# Antibody Recognition of a Halocynthiibacter Thioredoxin Family Protein

A tryptophan directly ahead of a CxxC motif was the landmark of the site targeted on this thioredoxin family protein from Halocynthiibacter. The binder was an antibody Fv. All structures and effects described here came from computer models of the interface, with nothing measured.

Target sequence: MKRRDFIAGAILAVSLPFAAISGETVEYKPGLVDEALAEGKTVFVDFGTDWCTTCAAQKRAVEALRDENPAYDDAITFVYVNWDQYSKDALSKRLKIPRRSVLVALRGNTEIGRVTLGTSKKEIKALLDAALASS

Starting design: VH: EVKLVESGGGLVKPGGSLKLSCAASGFTISSTAISWVRQTPEKRLEWVATINVSGSSTYSLDSVKGRFTFFRDNARNTLYLQMSSLRSEDTAMYFCSRPDDDIAPAYWGQGTLVTVSS VL: DVLMTQTPLSLPVGLGDQASISCRSSQSLLEYEDYLYLEWYLQKPGQSPKLLIYKASDRASGVPDRFSGSGSGTDFTLKISRVEAEDLGVYYCFQSLQPPLTFGGGTKLEIK

Predicted complex (target, then binder):
């Protein structure tokens, strides 16, 4: 959900029509993934950079799949970890992320699965479906 | 066939401006990051900038920030480099390039020469 | 910034000789256990650079097996087992770990 928000005053209610859900992806900050997992959420994490072509292909596949099946957004929290900033972060080290272009699905203390370098919609869908089934 | 063609190079005085083009064929320029790499007269290779796939961010050398502007025209399948406040050390052959799957340049154009001379 | 230092600057060889080119980075190019962000390029006279090696040791498509890359961490080597005339030109190492992306200074392979 978002925003609409926190508006004081007479114009608060004039909202635009709501379509829902955004296909939002949360920008990682240290602790964010662990907090989400502790709240019982299923988390799908993209370890990548803005400048990497494989990273972009993975992101496009994930976006297309999320557009096709809203259940993913209903059940899964999507997080982007900027590899330029966080490659040596405790999360990256604990998960043993070998490089940029890695997608990982998590719940509780369990890794549901990962995709390393793969860009096919079929392979990424299999990971999203596994995450959904665990939710 | 993946192909990149640079153009727009020339002779310009210090402080001048020049606009380079990188025309792509055989792939869609918005599907990949594109990098500019320059080669100095001493044959040193220097990465200048990468424009990310979305076009929302550019990573570049500090020495060109504020002087070089990068933008993509998806309708023309072309990347542009607007150079301003040119200095003699900007003299180089300018290549545009794209990677196979990550970021390391894999496909290079033939280059366009920029000479900054008083 | 990651500094890339190549040696030697010039390498005269006879045809059929082995050649060995060194590249050293100012910080490790190894991520986690086994991914190396080190590439090698060859620029033949009058041509654009061409990718020879990625991941420190993997040959790009069409590159003959007489080219081999090795090394890890901060020390890397490109070897050519039997130099041919088509191998002459300038070799550059390159790091793809992080911006600013940086090249080594080049090694000119030439006939002695």
């Amino acid at each position: 959900m978002k925003r609409r928000d926190f508006i004081a005053g007479a114009i608060l209610a004039v909202s635009l029509p709501f379509a829902a859900i955004s296909g939002e992806t949360v920008e990682y900050k240290p602790g964010l993934v662990d907090e989400a997992l502790a709240e019982g959420k299923t988390v799908f994490v993209d370890f990548g950079t803005d400048w990497c072509t494989t990273c972009a292909a993975q992101k496009r596949a994930v976006e297309a799949l999320r557009d096709e099946n809203p259940a993913y957004d209903d059940a899964i929290t999507f997080v982007y970890v900027n590899w330029d900033q966080y490659s040596k972060d405790a999360l990256s080290k604990r998960l043993k992320i070998p490089r940029r272009s890695v997608l990982v699905a998590l719940r509780g203390n369990t890794e549901i699965g990962r995709v390393t370098l793969g860009t096919s919609k079929k392979e990424i869908k299999a990971l999203l479906d596994a995450a959904l089934a665990s939710s | 066939e993946v192909k990149l063609v640079e153009s727009g190079g020339g002779l310009v005085k210090p402080g001048g401006s020049l606009k380079l083009s990188c025309a792509a064929s055989g792939f869609t320029i918005s599907s990949t990051a594109i990098s500019w790499v320059r080669q100095t007269p001493e044959k040193r290779l220097e990465w200048v900038a990468t424009i990310n796939v979305s076009g929302s961010s550019t990573y570049s050398l500090d020495s060109v920030k504020g002087r070089f502007t990068f933008f993509r025209d998806n309708a023309r399948n072309t990347l542009y480099l607007q150079m301003s406040s040119l200095r003699s050390e900007d003299t180089a052959m300018y290549f545009c390039s794209r990677p196979d799957d990550d970021i390391a340049p894999a496909y290079w154009g033939q280059g366009t020469l920029v000479t900054v001379s008083s | 910034d990651v500094l890339m230092t190549q040696t030697p600057l010039s390498l005269p060889v006879g045809l059929g000789d082995q050649a060995s080119i060194s590249c050293r980075s100012s910080q490790s190019l190894l991520e986690y256990e086994d991914y190396l962000y080190l590439e090698w390029y060859l620029q033949k006279p009058g041509q654009s650079p061409k990718l020879l090696i990625y991941k420190a040791s993997d040959r790009a498509s069409g590159v003959p097996d007489r080219f081999s890359g090795s090394g890890s961490g901060t020390d890397f080597t490109l070897k050519i087992s039997r130099v041919e005339a088509e191998d002459l030109g300038v070799y550059y190492c390159f790091q793809s770990l992080q911006p600013p992306l940086t090249f080594g200074g080049g090694t000119k392979l030439e006939i002695k």

Numbering runs sequentially along each chain shown, without an antibody numbering scheme. Binder residues are marked heavy-chain or light-chain, and unmarked residues belong to the target.

At the start, the heavy-chain loops met the tryptophan, W51, and its neighbours D50, T53 and T54. The light-chain loops faced W83 and the basic stretch from K96 to R100.

## 1. Heavy-chain I103L and light-chain S96R

Heavy-chain I103, in CDR-H3, rested against W51, while light-chain S96, in CDR-L3, hydrogen-bonded to R100 through its backbone. With leucine and arginine in their places, predicted affinity fell sharply, and the starting design was retained.

The variant could not be placed reliably on the target. A long, positive side chain near R100 may have caused crowding or repulsion, but the leucine could also have contributed.

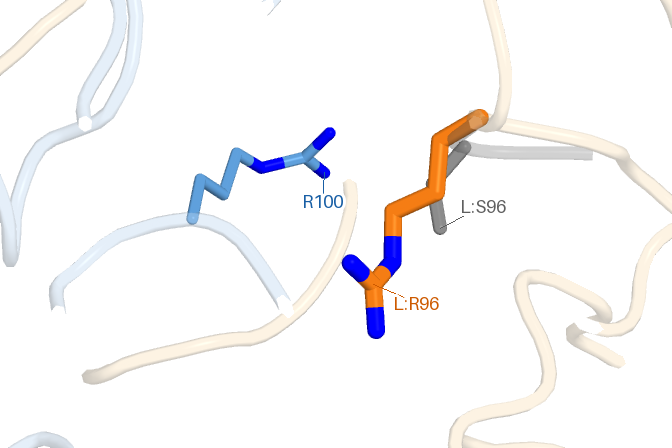
Light-chain S96R near R100, overlaid on the earlier design's pose, with the old side chain gray, the new one orange and target residues blue. Here and below, any dashes link polar atoms that lie close in one sampled model; the text counts only contacts that most of the models share.

## 2. Light-chain E31L and Y35E

Both substitutions lay in CDR-L1, where light-chain E31 touched and hydrogen-bonded to W83, and light-chain Y35 did the same with R99. The pair was predicted to improve binding, and this variant became the best design so far.

The leucine lay against W83 and K88, and the new glutamate touched P98 and formed a salt bridge with R99. Heavy-chain W47 and T50 also reached W51, although light-chain Y37 lost contact with R100. A nonpolar group beside tryptophan and an acid beside arginine both made chemical sense, but their contributions could not be separated.

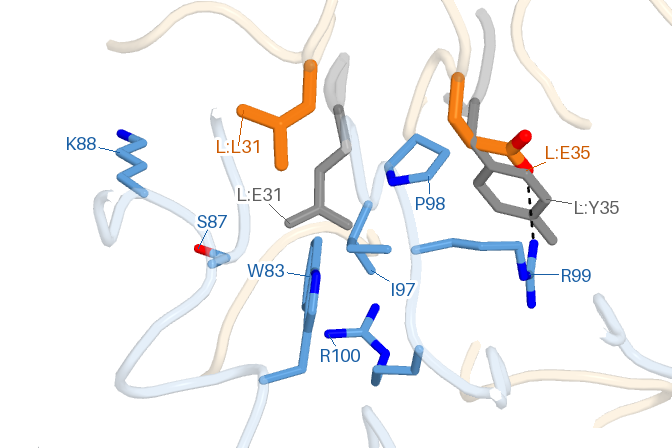
Light-chain E31L and Y35E with W83, K88, P98 and R99.

## 3. Light-chain S96D

Aspartate replaced light-chain S96, the CDR-L3 residue whose backbone bonded to R100. Predicted affinity dropped steeply, so variant 2 stayed in place.

No dependable model of the complex emerged. An acid near arginine might look attractive, but the original bond had not used the serine side chain. Since variants with either charge here fared badly, the position may need something small and neutral.

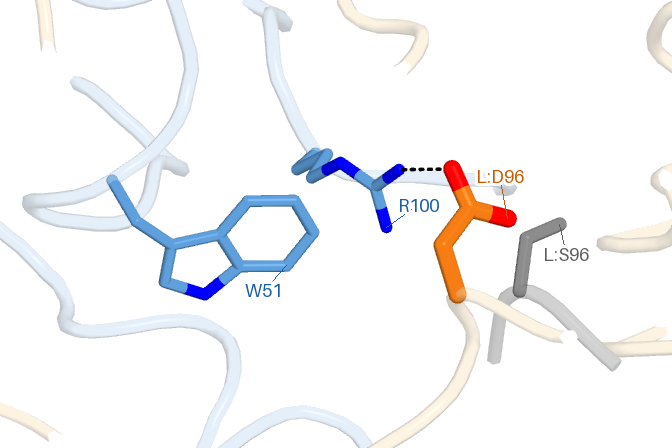
Light-chain S96D with W51 and R100.

## 4. Heavy-chain N52S and light-chain Y37F

Heavy-chain N52, in CDR-H2, touched D50 and W51. Light-chain Y37, in CDR-L1, now lay against W83 and R99 and hydrogen-bonded to the backbone of P98 and R99. With serine and phenylalanine substituted, predicted affinity rose, and both were carried forward.

The serine touched only D50, and heavy-chain S57 gained a hydrogen bond to that aspartate. The phenylalanine kept the ring contacts without the hydroxyl's bonds. Perhaps the smaller serine let CDR-H2 settle around D50, though either substitution could have supplied the gain.

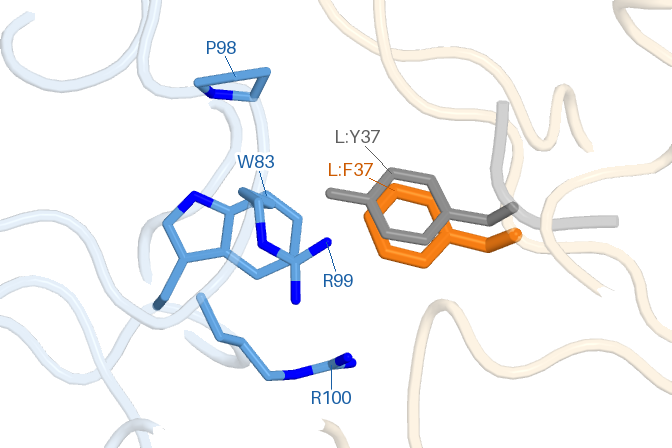
Light-chain Y37F with W83, P98, R99 and R100.

## 5. Light-chain L31M

Light-chain L31, which sat against W83 and K88, became methionine. This substitution was predicted to improve binding, making the variant the best design so far.

Methionine preserved those contacts and extended to S87 and P98. Nearby, light-chain Y32 gained a hydrogen bond to the K93 backbone. An unbranched, flexible side chain probably followed this surface more closely than leucine could.

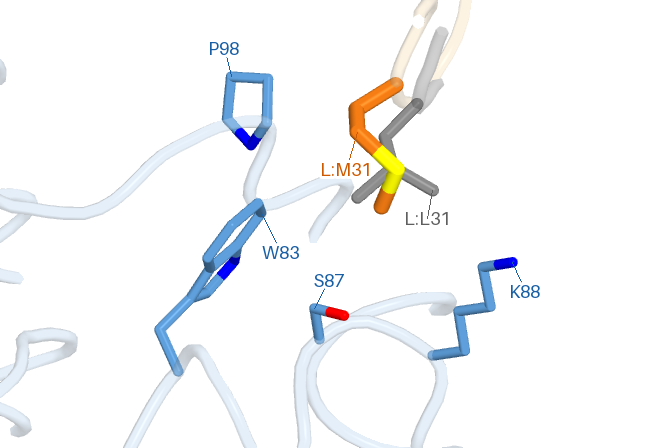
Light-chain L31M with W83, S87, K88 and P98.

## 6. Light-chain Y32T

Light-chain Y32, in CDR-L1, lay along S92, K93, K96 and I97 and hydrogen-bonded to the backbone of S87 and K93. When it became threonine, predicted affinity fell a long way, and the substitution was discarded.

Threonine touched only P98, and heavy-chain W47, T50 and V53 lost contact with W51. Despite its own hydroxyl, threonine was apparently too short to cover the surface or reach the backbone groups that tyrosine had used.

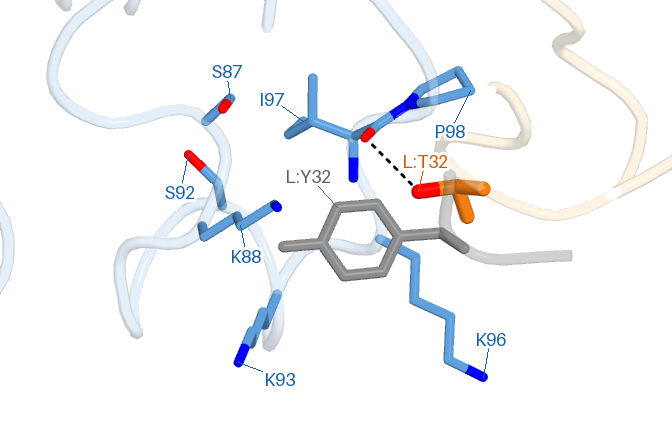
Light-chain Y32T with S87, S92, K93, K96, I97 and P98.

## 7. Heavy-chain V53I and D102E

Heavy-chain V53, in CDR-H2, touched W51 and A56 and shared a backbone hydrogen bond with D50. Heavy-chain D102, in CDR-H3, shared one with T53 and formed salt bridges with R99 and R100. Enlarging them to isoleucine and glutamate was predicted to impair binding, so variant 5 was kept.

Both residues held their contacts and added C52. However, light-chain M31 lost S87 and K88, and light-chain Y32 lost its bond to K93. The added bulk may have shifted the Fv at the expense of CDR-L1.

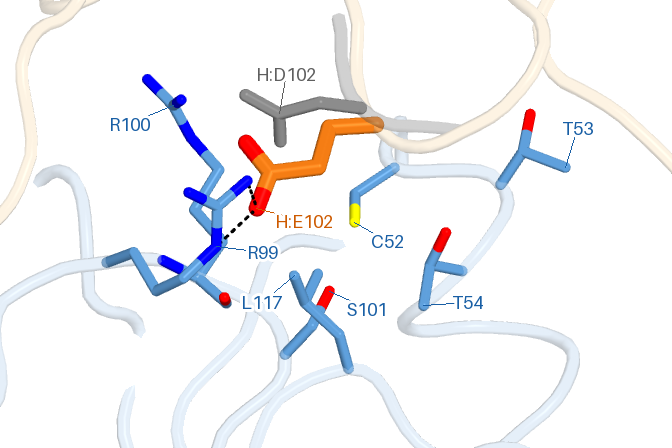
Heavy-chain D102E with C52, T53, R99 and R100.

## 8. Heavy-chain V53I and light-chain L101F

Here heavy-chain V53I was paired with phenylalanine in place of light-chain L101, in CDR-L3. Both original residues touched W51. Predicted affinity fell, and neither substitution was adopted.

The phenylalanine still met W51, but the isoleucine kept only A56, losing W51 and the backbone bond to D50. Heavy-chain S57 and Y59 also lost their hydrogen bonds to D50. One or both larger side chains may have eased CDR-H2 away from the target.

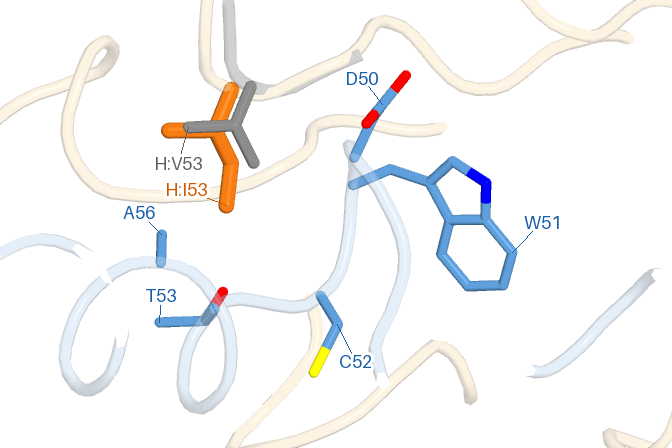
Heavy-chain V53I with D50, W51 and A56.

## 9. Heavy-chain A104G

Heavy-chain A104, in CDR-H3, had no stable contact with the target and was changed to glycine. The variant was predicted to impair binding severely and was set aside.

Glycine made no stable contact either, yet the bond from heavy-chain T32 to T53 disappeared, as did that from heavy-chain V53 to D50. Direct contacts could not explain this. Glycine's extra flexibility, or the missing methyl group, may have unsettled the loop.

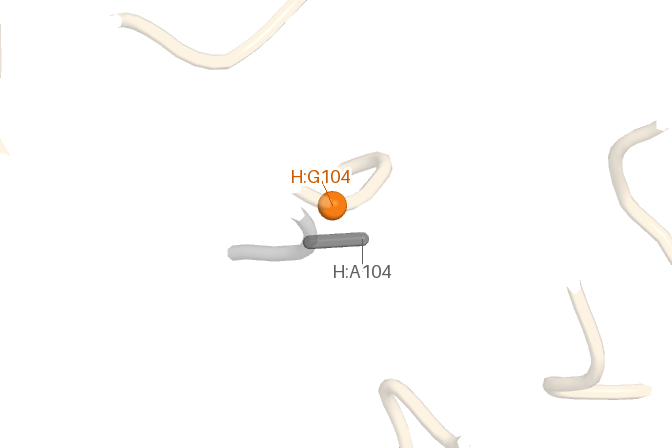
Heavy-chain A104G, with no target residue near enough to be drawn.

## 10. Heavy-chain S31Q

Heavy-chain S31, in CDR-H1, only grazed R60. Substituting glutamine left predicted affinity essentially unchanged, and variant 5 remained the best design so far.

Glutamine brushed T53 and R60 without engaging either firmly. The position probably lay at the rim, where a longer polar side chain could remain in solvent.

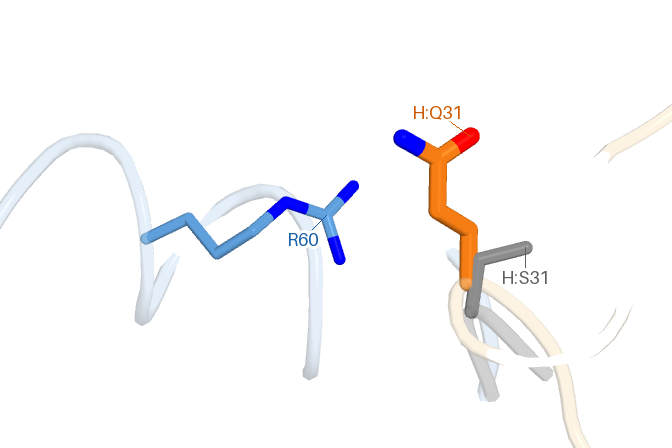
Heavy-chain S31Q with R60.

## 11. Heavy-chain D102E

This variant carried glutamate alone in place of heavy-chain D102, the partner of T53, R99 and R100. Predicted affinity declined, so aspartate stayed.

Glutamate kept the salt bridge to R99 but lost R100 and the backbone bond to T53. Those contacts had survived in variant 7, which also did worse, so a general misfit of the longer acid seemed likelier than any particular broken bond.

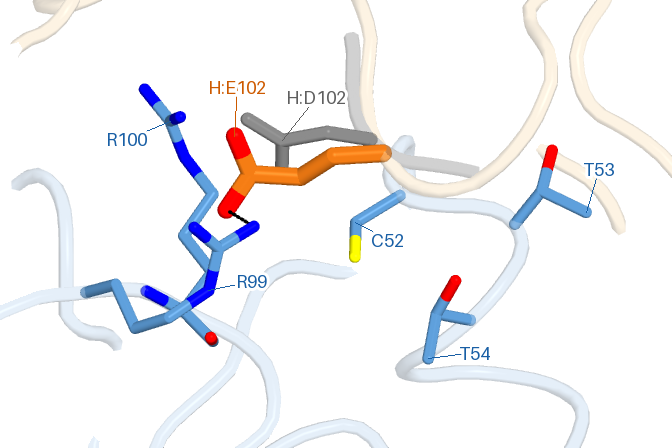
Heavy-chain D102E with T53, T54, R99 and R100.

## 12. Heavy-chain S54D and D102E

Heavy-chain S54, a CDR-H2 residue without lasting target contact, became aspartate, alongside glutamate at the arginine-binding heavy-chain D102. Together they were predicted to impair binding and were not kept.

The new aspartate found no partner. Glutamate bridged both arginines, but its backbone bond to T53 was lost, as was that between heavy-chain D101 and T54. Preserving charge again appeared insufficient, and since the glutamate was unfavorable alone, the aspartate's effect stayed unclear.

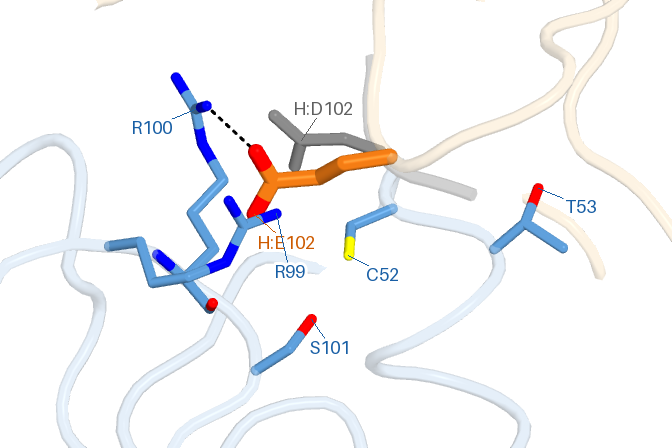
Heavy-chain D102E with C52, T53, R99 and R100.

## 13. Heavy-chain S52Y and light-chain L101F

Aromatic rings replaced heavy-chain S52, which touched D50, and light-chain L101, which touched W51. A large fall in predicted affinity followed, leaving variant 5 in place.

The modelling gave no trustworthy binding arrangement. Variant 8 had carried the same phenylalanine with a milder loss, which suggested that tyrosine overfilled the space beside D50, although it was never tested alone.

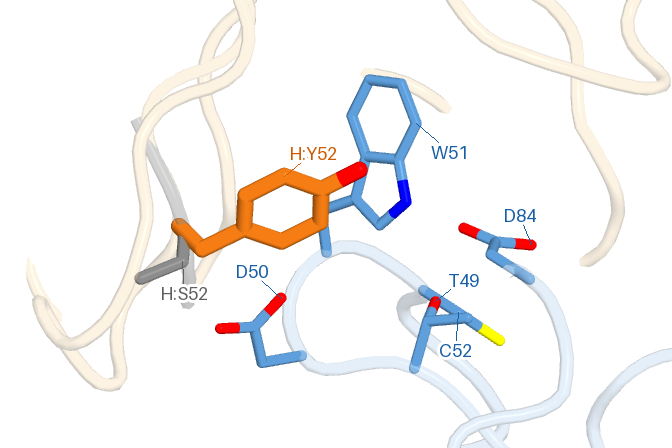
Heavy-chain S52Y near D50 and W51, overlaid on the earlier design's pose.

## 14. Light-chain M31F and Y32R

Light-chain M31 spanned W83, S87, K88 and P98, while light-chain Y32 lay against S92, K93, K96 and I97. Changing them to phenylalanine and arginine was predicted to impair binding greatly, and the variant was dropped.

Its position on the target was too uncertain to assign contacts. Arginine may have been repelled by the lysines, and a rigid ring may have fitted poorly where methionine could bend.

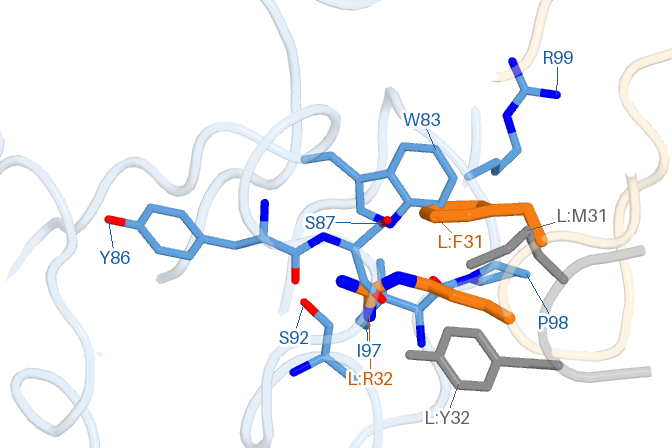
Light-chain M31F and Y32R near W83, S87, I97 and P98, overlaid on the earlier design's pose.

## 15. Heavy-chain T50I and light-chain L97G

Heavy-chain T50, in CDR-H2, touched W51. Light-chain L97, in CDR-L3, touched W83 and bonded to R100 through its backbone. With isoleucine and glycine there, predicted affinity fell, and the best design so far was unchanged.

Isoleucine still met W51, and glycine kept the backbone bond but no longer reached W83. Heavy-chain Y59 also let go of D50. Either lost nonpolar contact at W83 or crowding near W51 could have been responsible.

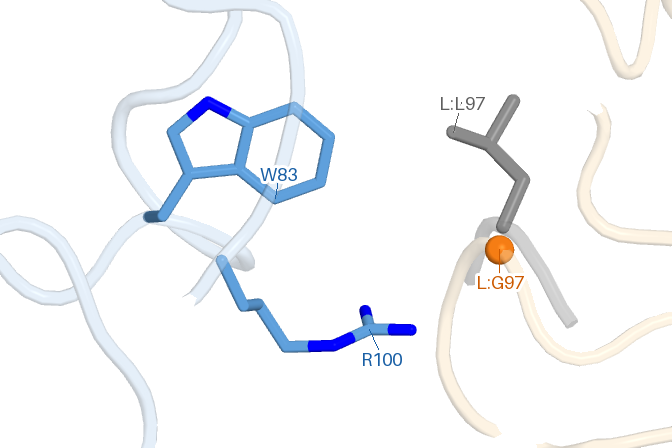
Light-chain L97G with W83 and R100.

## 16. Light-chain Y32E

Glutamate replaced light-chain Y32, whose contacts included K93, K96 and the backbone of S87. Predicted affinity dropped markedly, and tyrosine was retained.

Glutamate touched K96, I97 and P98, but formed no salt bridge and lost the tyrosine's hydrogen bonds. Together with the threonine and arginine variants, this suggested that the site depended on tyrosine's ring and reach more than on charge.

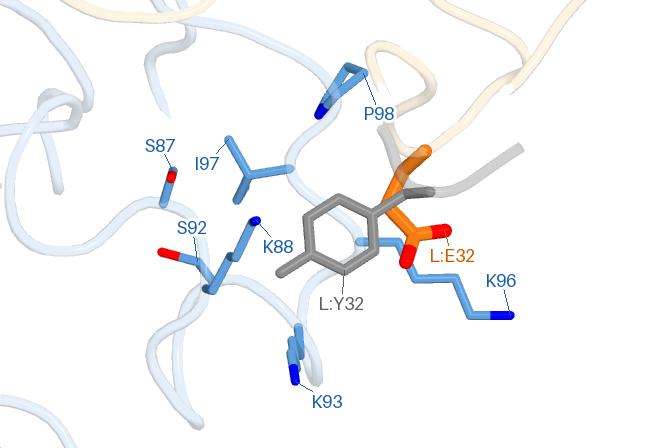
Light-chain Y32E with S87, K93, K96, I97 and P98.

## What the target wanted from a binder

Variant 5 was the best overall, with a confidently modelled interface and predicted affinity far above the start. It carried heavy-chain N52S and light-chain E31M, Y35E and Y37F.

Final design: VH: EVKLVESGGGLVKPGGSLKLSCAASGFTISSTAISWVRQTPEKRLEWVATISVSGSSTYSLDSVKGRFTFFRDNARNTLYLQMSSLRSEDTAMYFCSRPDDDIAPAYWGQGTLVTVSS VL: DVLMTQTPLSLPVGLGDQASISCRSSQSLLMYEDELFLEWYLQKPGQSPKLLIYKASDRASGVPDRFSGSGSGTDFTLKISRVEAEDLGVYYCFQSLQPPLTFGGGTKLEIK

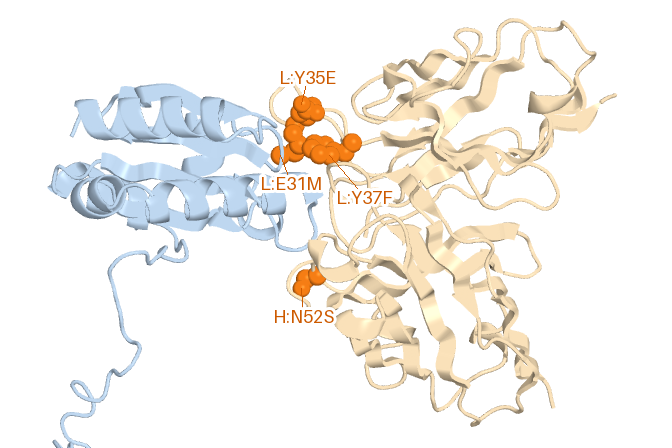
The final complex, with the target pale blue, the binder pale orange and side chains that differ from the start as orange spheres.

Around W51, the predictions favored a close enclosure that included heavy-chain W47, T50, V53, Y59 and I103 and light-chain P99 and L101. At D50, they favored a small heavy-chain S52, with hydrogen bonds from heavy-chain S57 and Y59. Heavy-chain D101 and D102 held T54 and T53 through the backbone, apparently supported by heavy-chain A104.

For the arginines, the preferred design used the short heavy-chain D102 against both R99 and R100, and light-chain E35 against R99. W83 was met by nonpolar light-chain M31, F37 and L97, while light-chain Y32 supplied a ring and hydroxyl for the surface from S87 to I97.

The predictions argued against replacing light-chain Y32, charging light-chain S96, lengthening heavy-chain D102 or putting glycine at heavy-chain position 104. On the weaker evidence of paired substitutions, they also disfavored extra bulk around D50 and W51.